# Fitting a nanobody to a deazaflavin-dependent oxidoreductase

This site asks a binder to cover greasy side chains while satisfying the polar groups among them. Helices supply aromatic rings and charges, a strand offers backbone for hydrogen bonding, and loops carry both small hydrophobic residues and carboxylates. The target is a nitroreductase family deazaflavin-dependent oxidoreductase from the Terrabacteria group, possibly one domain of it, and the binder is a nanobody. Every structure and every effect on binding here comes from computation, not experiment.

Target sequence: MPGDASDLGALAGVAIVRLTTIGRRTRRPRTVELWFAYHEGHIYLLGHPESNWVKNVSANPRVTLEMDDVTFEGAARLADSKRTQVYTLFQRKYGADQVSYWYGGEGAQRLAIEIVLQLAAH

Starting nanobody: QVQLVESGGGLVQTGDSLRLSCAASGRTVSRASMGWFRQAPGKERELVAAISGSGDDTYYADFAKGRFTISRDNAKNMLYLRMSSLKPEDTAVYYCAANRYSLPLFKAEFYKYWGQGTQVTVSS

Modelled complex:
Amino acid sequence: MPGDASDLGALAGVAIVRLTTIGRRTRRPRTVELWFAYHEGHIYLLGHPESNWVKNVSANPRVTLEMDDVTFEGAARLADSKRTQVYTLFQRKYGADQVSYWYGGEGAQRLAIEIVLQLAAH
Amino acid sequence: QVQLVESGGGLVQTGDSLRLSCAASGRTVSRASMGWFRQAPGKERELVAAISGSGDDTYYADFAKGRFTISRDNAKNMLYLRMSSLKPEDTAVYYCAANRYSLPLFKAEFYKYWGQGTQVTVSS
Repeated sequence: MPGDASDLGALAGVAIVRLTTIGRRTRRPRTVELWFAYHEGHIYLLGHPESNWVKNVSANPRVTLEMDDVTFEGAARLADSKRTQVYTLFQRKYGADQVSYWYGGEGAQRLAIEIVLQLAAH
Repeated sequence: QVQLVESGGGLVQTGDSLRLSCAASGRTVSRASMGWFRQAPGKERELVAAISGSGDDTYYADFAKGRFTISRDNAKNMLYLRMSSLKPEDTAVYYCAANRYSLPLFKAEFYKYWGQGTQVTVSS
């Protein structure tokens, strides 16, 4: 079901997003489960530079996101200048200790990725 | 249609070991992540340990590290918690929980399915 702006804020509390990217070598869709944060109309992800999904979005920024059975299309872009803010958003959502456990805390090698959503027409 | 049933609780003495089991029945998300939570009287339910759907990634609360081991058997749809060096402060109802995702989750609010709990009482 395509998502619109009224869905996005309500879905900020959903635990997991399913991100679909296009494989850079295979050209086939690849889906992974990720933590995410919502802020000011955008979705934020943290990813290791060597992960396949980060490499895929570097080659093709078009993505599909699914949150609680609601689907959005969008485009990924690097948000390095917002990295500290994204980290704070994740800490608020998932807990500071848990973020440190999985991402190594501030200063870890994770990239901040902003997803600009294409919202469905009314 | 998803049911989680805990077993293995009981009355034990300080220093004892105990193994809890959780049987999942009904239809579940294949390789859903699971966790153990506990709740003592008058306290909020707290995470003990979480495990990914595959079983490869585990997380433990500070009080559990070094004493408790979470594991799973995906062929049998079983989740386990081995508790050793038990202390009176470990006295609680222990709950098995599962969600619809393979990534481990650490807050009770993220889990959709819960067992009814099994009591563990540790005497001095």

Numbering runs sequentially along each chain, without an antibody scheme. The nanobody makes contact through CDR2 (positions 57 to 59) and CDR3 (100 to 110). Each mutant is built on and compared with the parent sequence, meaning the best design so far.

## p.Phe110Val

The binder's Phe110 rests against target Ala15 and Tyr94, bridging a loop and a helix. Applied to this binder, p.Phe110Val is predicted to be highly detrimental to binding. The mutant cannot be placed reliably on the target, so there are no new contacts to read. Valine is hydrophobic too, but probably too short to span that gap.

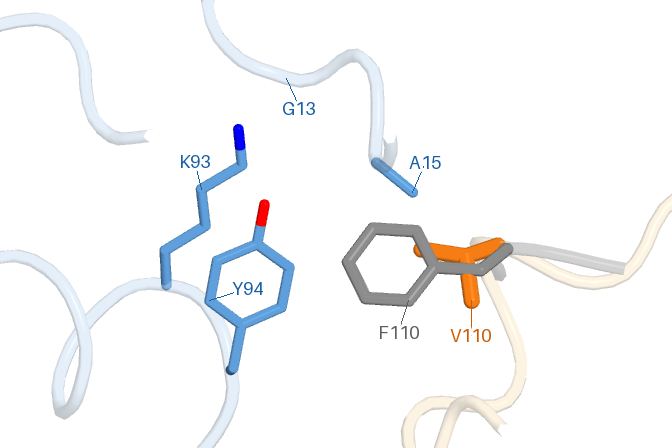
p.Phe110Val near target Gly13, Ala15, Lys93 and Tyr94, with the old side chain gray, the new one orange and target residues blue. In every panel, a dashed line is a polar contact in that particular model; a bond that most other predictions lack is treated as absent in the text.

## p.Leu103Ile and p.Leu105Val

In CDR3, Leu103 lies against target Ile16, Glu33 and Leu34, and Leu105 against Ala15 and Ile16. Predicted binding with p.Leu103Ile and p.Leu105Val improves, and this mutant becomes the parent sequence.

Ile103 keeps the same partners, while Val105 adds target Trp35 and Tyr94. Nearby, binder Pro104 gains a backbone hydrogen bond to Trp35, Lys107 gains a hydrogen bond to the Arg92 backbone, and Phe110 reaches Lys93. The beta-branched side chains may let the whole loop settle closer, though neither edit can be credited separately.

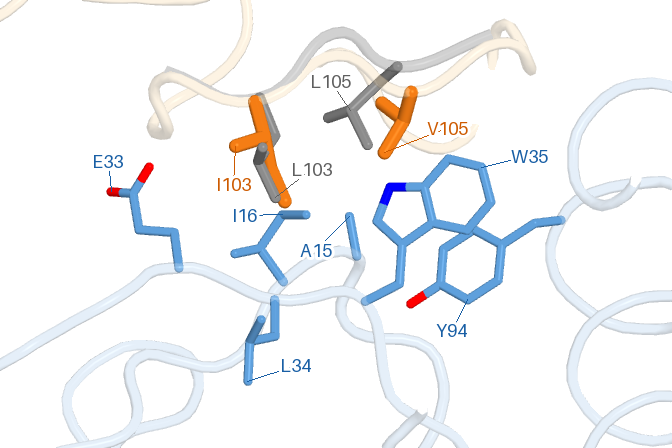
p.Leu103Ile and p.Leu105Val among target Ala15, Ile16, Glu33, Leu34, Trp35 and Tyr94.

## p.Tyr59Lys and p.Ile103Asn

The binder's Tyr59 leans on target Gln98 and Tyr101, and Ile103 on Ile16, Glu33 and Leu34. With p.Tyr59Lys and p.Ile103Asn, a severe impairment of binding is probable. No dependable complex emerges. Both edits trade a packing surface for a polar or charged group, and either could be responsible.

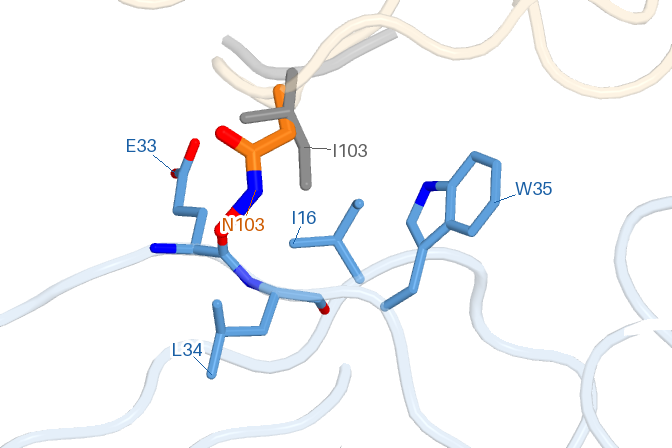
p.Ile103Asn beside target Ile16, Glu33, Leu34 and Trp35.

## p.Tyr101Val and p.Ile103Lys

The binder's own Tyr101 covers target Ile16, Arg18 and Glu33, next to the patch occupied by Ile103. In the model, p.Tyr101Val with p.Ile103Lys seems to diminish affinity sharply.

Val101 no longer reaches Arg18. Lys103 keeps the isoleucine's partners, adds Trp35 and makes a backbone hydrogen bond to Glu33, but binder Val105 loses Trp35 and Tyr94. A charge in this largely hydrophobic spot may be costly, as may the lost ring at 101.

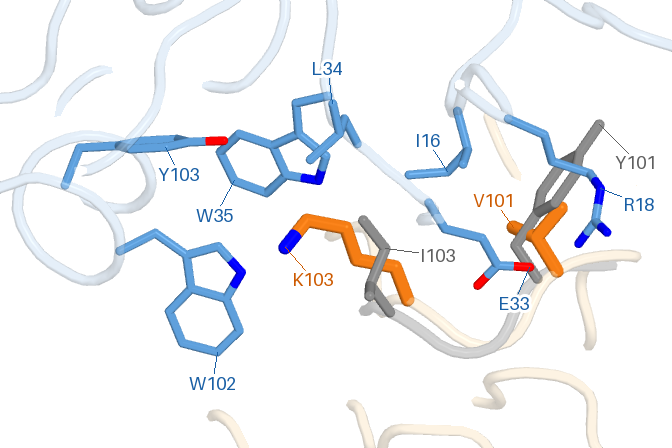
p.Tyr101Val and p.Ile103Lys with target Ile16, Arg18, Glu33, Leu34 and Trp35.

## p.Tyr101His and p.Ser102Arg

Binder Tyr101 still lies on target Ile16, Arg18 and Glu33, and Ser102 hydrogen-bonds to Glu33 through both backbone and side chain. Taken together, p.Tyr101His and p.Ser102Arg help predicted binding, and both enter the parent sequence.

His101 now sits on Ala15 and Ile16, Arg102 keeps only the backbone bond, and binder Val105 loses Ile16 and Tyr94. These contacts do not explain the gain. Added positive charge near an acidic surface could help, although Arg102 forms no salt bridge.

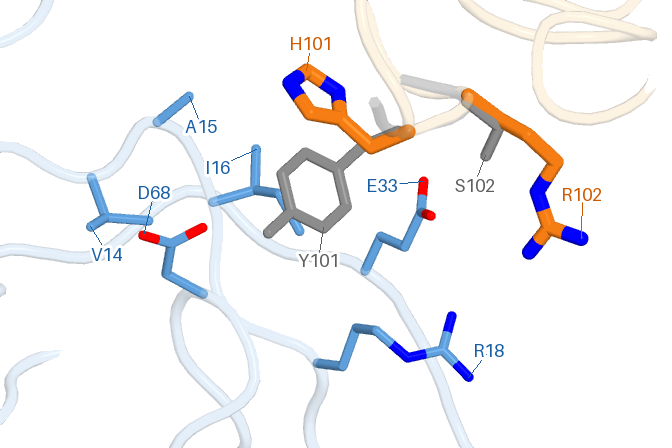
p.Tyr101His and p.Ser102Arg near target Ala15, Ile16, Arg18, Glu33 and Asp68.

## p.Lys107Tyr

The binder's Lys107 hydrogen-bonds to the backbone of target Arg92 and Lys93 and lies along Tyr94. The p.Lys107Tyr variant will presumably bind far more weakly than the parent sequence.

Tyr107 touches Tyr94 and Gly95, but the hydrogen bonds are gone. Lysine's flexible arm and ammonium group suit the exposed carbonyls at a helix end, and ring packing apparently cannot replace that.

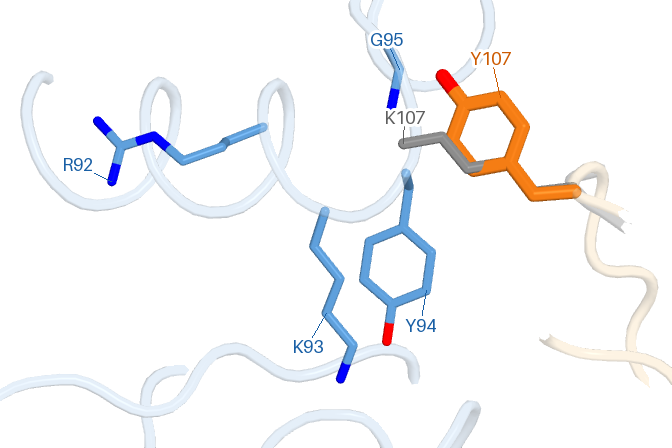
p.Lys107Tyr against target Arg92, Lys93, Tyr94 and Gly95.

## p.Phe106Asp and p.Phe110Tyr

Binder Phe106 sits among target Trp35, Gln98 and Trp102, while Phe110 contacts Ala15, Lys93 and Tyr94. The pairing of p.Phe106Asp and p.Phe110Tyr is predicted to be very damaging to binding. The modelled placement becomes uncertain. A carboxylate between tryptophans would pay heavily for shedding water, but the new hydroxyl at 110 may also contribute.

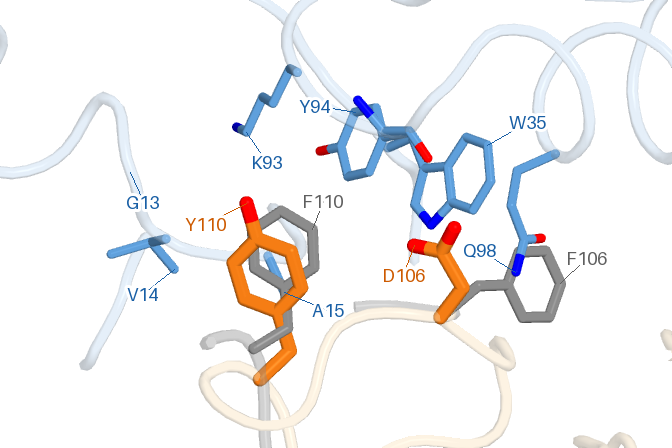
p.Phe106Asp and p.Phe110Tyr with target Ala15, Trp35, Lys93, Tyr94 and Gln98.

## p.Arg100Lys and p.Phe106Glu

The binder's Arg100 forms a salt bridge with target Asp68, and Phe106 occupies its niche by Trp35, Gln98 and Trp102. Computed binding with p.Arg100Lys and p.Phe106Glu worsens greatly. Again there is no trustworthy structure. Lysine preserves the charge at 100, so the acid in an aromatic niche is the likelier culprit, though this pair cannot establish it.

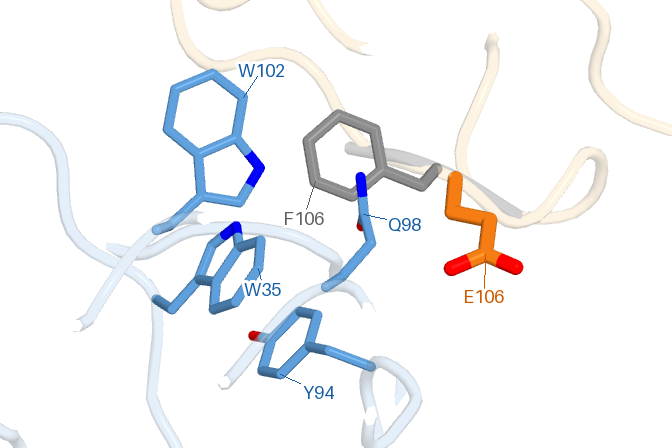
p.Phe106Glu near target Trp35, Tyr94, Gln98 and Trp102.

## p.Phe106Val and p.Lys107Pro

These neighbours in CDR3 do different jobs: Phe106 meets the target's tryptophans and Gln98, while Lys107 holds the backbone of Arg92 and Lys93. For p.Phe106Val with p.Lys107Pro, the forecast is a major impairment of binding.

Val106 retains only Gln98, and Pro107 merely grazes Lys93 and Tyr94. Aromatic packing and hydrogen bonding disappear together, and proline may also distort the loop.

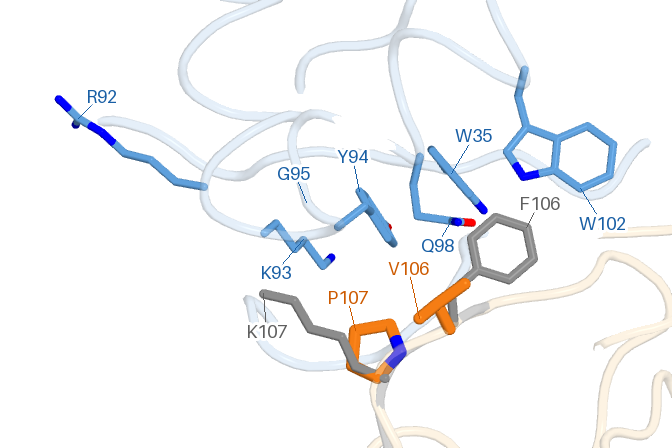
p.Phe106Val and p.Lys107Pro with target Trp35, Arg92, Lys93, Tyr94, Gln98 and Trp102.

## p.Ile103Leu and p.Lys107Ile

Binder Ile103 contacts target Ile16, Glu33 and Leu34, with a backbone hydrogen bond to Glu33, and Lys107 still engages Arg92, Lys93 and Tyr94. Combining p.Ile103Leu with p.Lys107Ile appears to cut modelled affinity steeply.

Leu103 keeps those interactions and adds Trp35, whereas Ile107 is left with Tyr94 alone. Leucine was accommodated at 103 in the starting design, so suspicion falls mainly on the lost lysine hydrogen bonds.

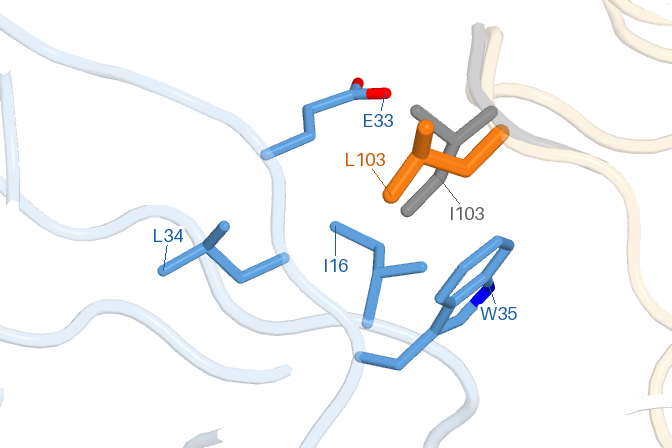
p.Ile103Leu beside target Ile16, Glu33, Leu34 and Trp35.

## p.Phe110Tyr

Consider p.Phe110Tyr by itself, which adds just a hydroxyl to the binder ring lying on target Ala15, Lys93 and Tyr94. It is predicted to hurt binding badly.

Tyr110 picks up Gly13 and Val14 but loses Tyr94, and binder Val105 regains Ile16. The hydroxyl finds no hydrogen-bond partner on the target and may push the ring out of its seat. Together with the valine result, this suggests a space closely matched to phenylalanine.

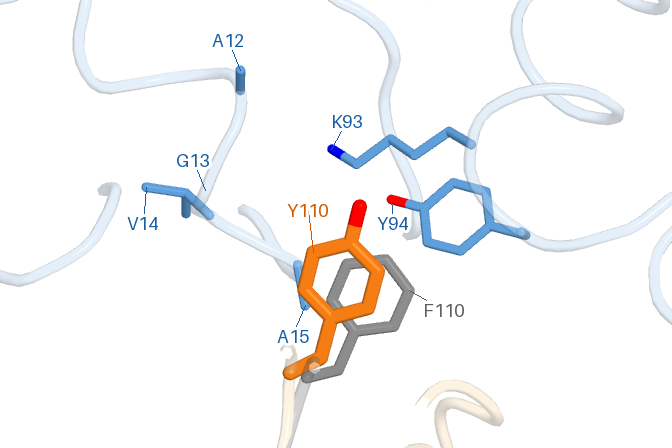
p.Phe110Tyr among target Gly13, Val14, Ala15, Lys93 and Tyr94.

## p.Asp57His

Over in CDR2, the binder's Asp57 rests on target Trp102. The p.Asp57His variant is expected to bind more strongly than the parent sequence, and it takes over that role.

His57 keeps the Trp102 contact, and binder Ile103 now reaches the same tryptophan. An imidazole is plausibly a better neighbour for an indole than a carboxylate is, offering a flat surface without the negative charge.

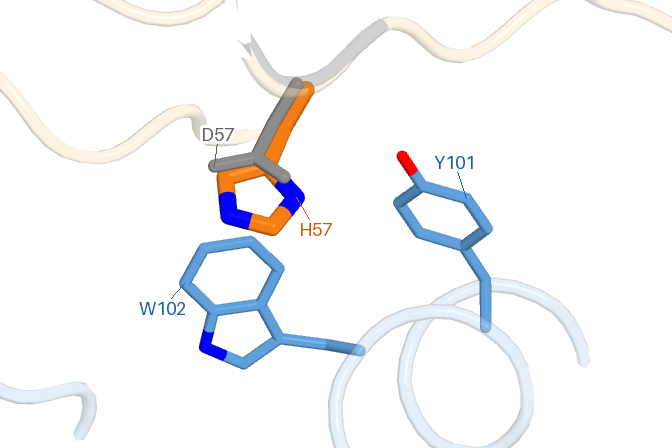
p.Asp57His next to target Tyr101 and Trp102.

## p.Arg102Phe and p.Phe110Tyr

Binder Arg102 makes a backbone hydrogen bond to target Glu33, and Phe110 remains on Ala15, Lys93 and Tyr94. Applied here, p.Arg102Phe and p.Phe110Tyr are predicted to be strongly detrimental to binding. The mutant finds no convincing position on the target. Tyrosine at 110 was already costly alone, so we learn little about phenylalanine at 102.

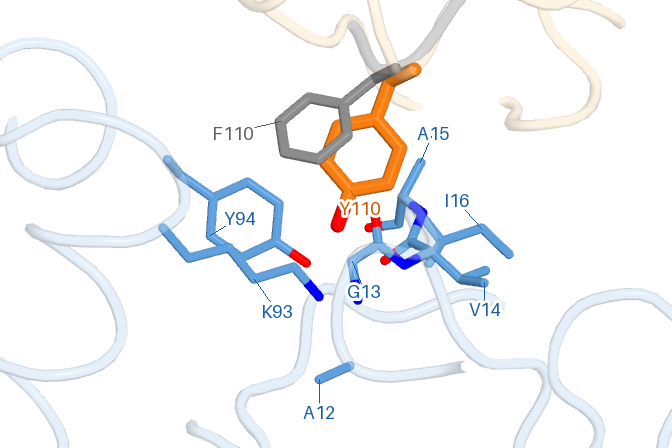
p.Phe110Tyr, with the mutant laid onto the earlier design's pose, near target Gly13, Val14, Ala15, Lys93 and Tyr94.

## p.Arg100Lys and p.Arg102Gly

In this parent sequence, binder Arg100 pairs with target Asp69, and the Arg102 backbone bonds to Glu33. Predicted binding with p.Arg100Lys and p.Arg102Gly worsens.

Gly102 preserves the backbone bond, but Lys100 only brushes Asp69. The lost salt bridge could account for the decline, as could glycine's flexibility or the loss of positive charge at 102.

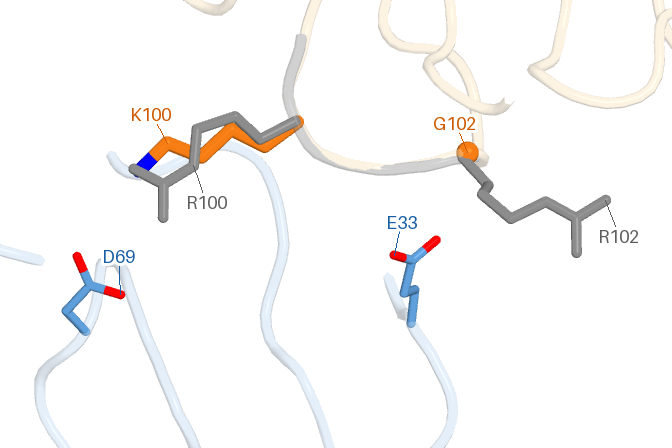
p.Arg100Lys and p.Arg102Gly with target Glu33 and Asp69.

## p.Ile103Phe

The binder's Ile103 now touches target Ile16, Glu33, Leu34 and Trp102. For p.Ile103Phe, a large impairment of binding is probable.

Phe103 keeps Ile16, Trp102 and the backbone bond to Glu33, but trades its packing against Glu33 and Leu34 for Trp35. The ring seems too bulky to nestle against the strand, so hydrophobicity alone is probably not enough here.

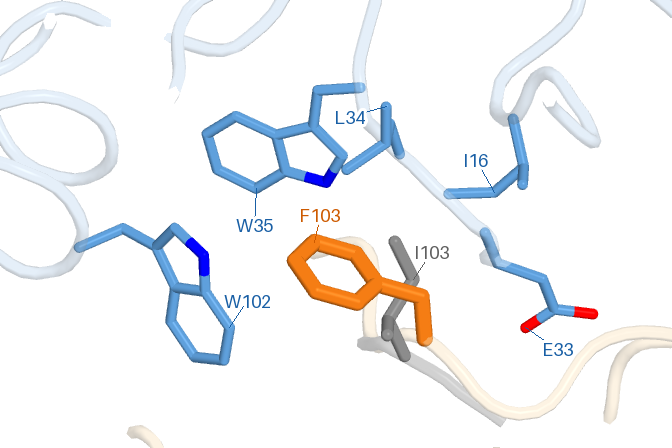
p.Ile103Phe among target Ile16, Glu33, Leu34, Trp35 and Trp102.

## The resulting design

The best design carries p.Asp57His, p.Tyr101His, p.Ser102Arg, p.Leu103Ile and p.Leu105Val. It is predicted to bind far better than the starting nanobody, and its interface is modelled with confidence.

Final nanobody: QVQLVESGGGLVQTGDSLRLSCAASGRTVSRASMGWFRQAPGKERELVAAISGSGDHTYYADFAKGRFTISRDNAKNMLYLRMSSLKPEDTAVYYCAANRHRIPVFKAEFYKYWGQGTQVTVSS

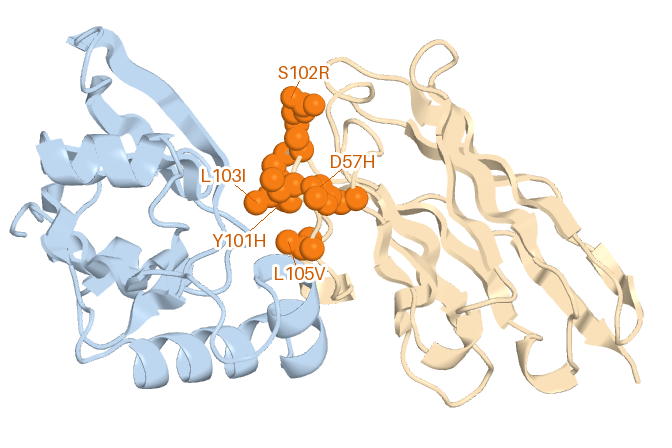
The whole final complex, with the target pale blue, the binder pale orange and side chains that differ from the start as orange spheres.

## What this target wants

The predictions favor a CDR3 with a compact hydrophobic centre. Binder Ile103 and Val105 cover target Ala15, Ile16, Leu34 and Trp35, while the backbone from 102 to 104 hydrogen-bonds to Glu33 and Trp35. The clearest preferences, each supported by a single edit, are isoleucine over phenylalanine at 103, phenylalanine over valine or tyrosine at 110, and lysine over tyrosine at 107, where it reaches the target's Lys93 backbone. Phe106, against target Trp35, Gln98 and Tyr101, also looks worth keeping, although it is never changed alone.

Around that centre, the models favor histidine at 57 against target Trp102, and His101 with Arg102 as a pair. Binder Thr58 and Tyr59 hold target Tyr101, with Tyr59 also bonding to Gln98, while Arg100 and Lys112 form salt bridges with target Asp69 and Asp68 respectively. Framework Asp62 lies close to target Asp97, a possible repulsion that remains untested.

On these predictions, avoid polar or bulky residues at 103, acidic or small ones at 106, a shorter or hydroxylated side chain at 110, and anything at 107 that gives up the hydrogen bonding to the target's backbone.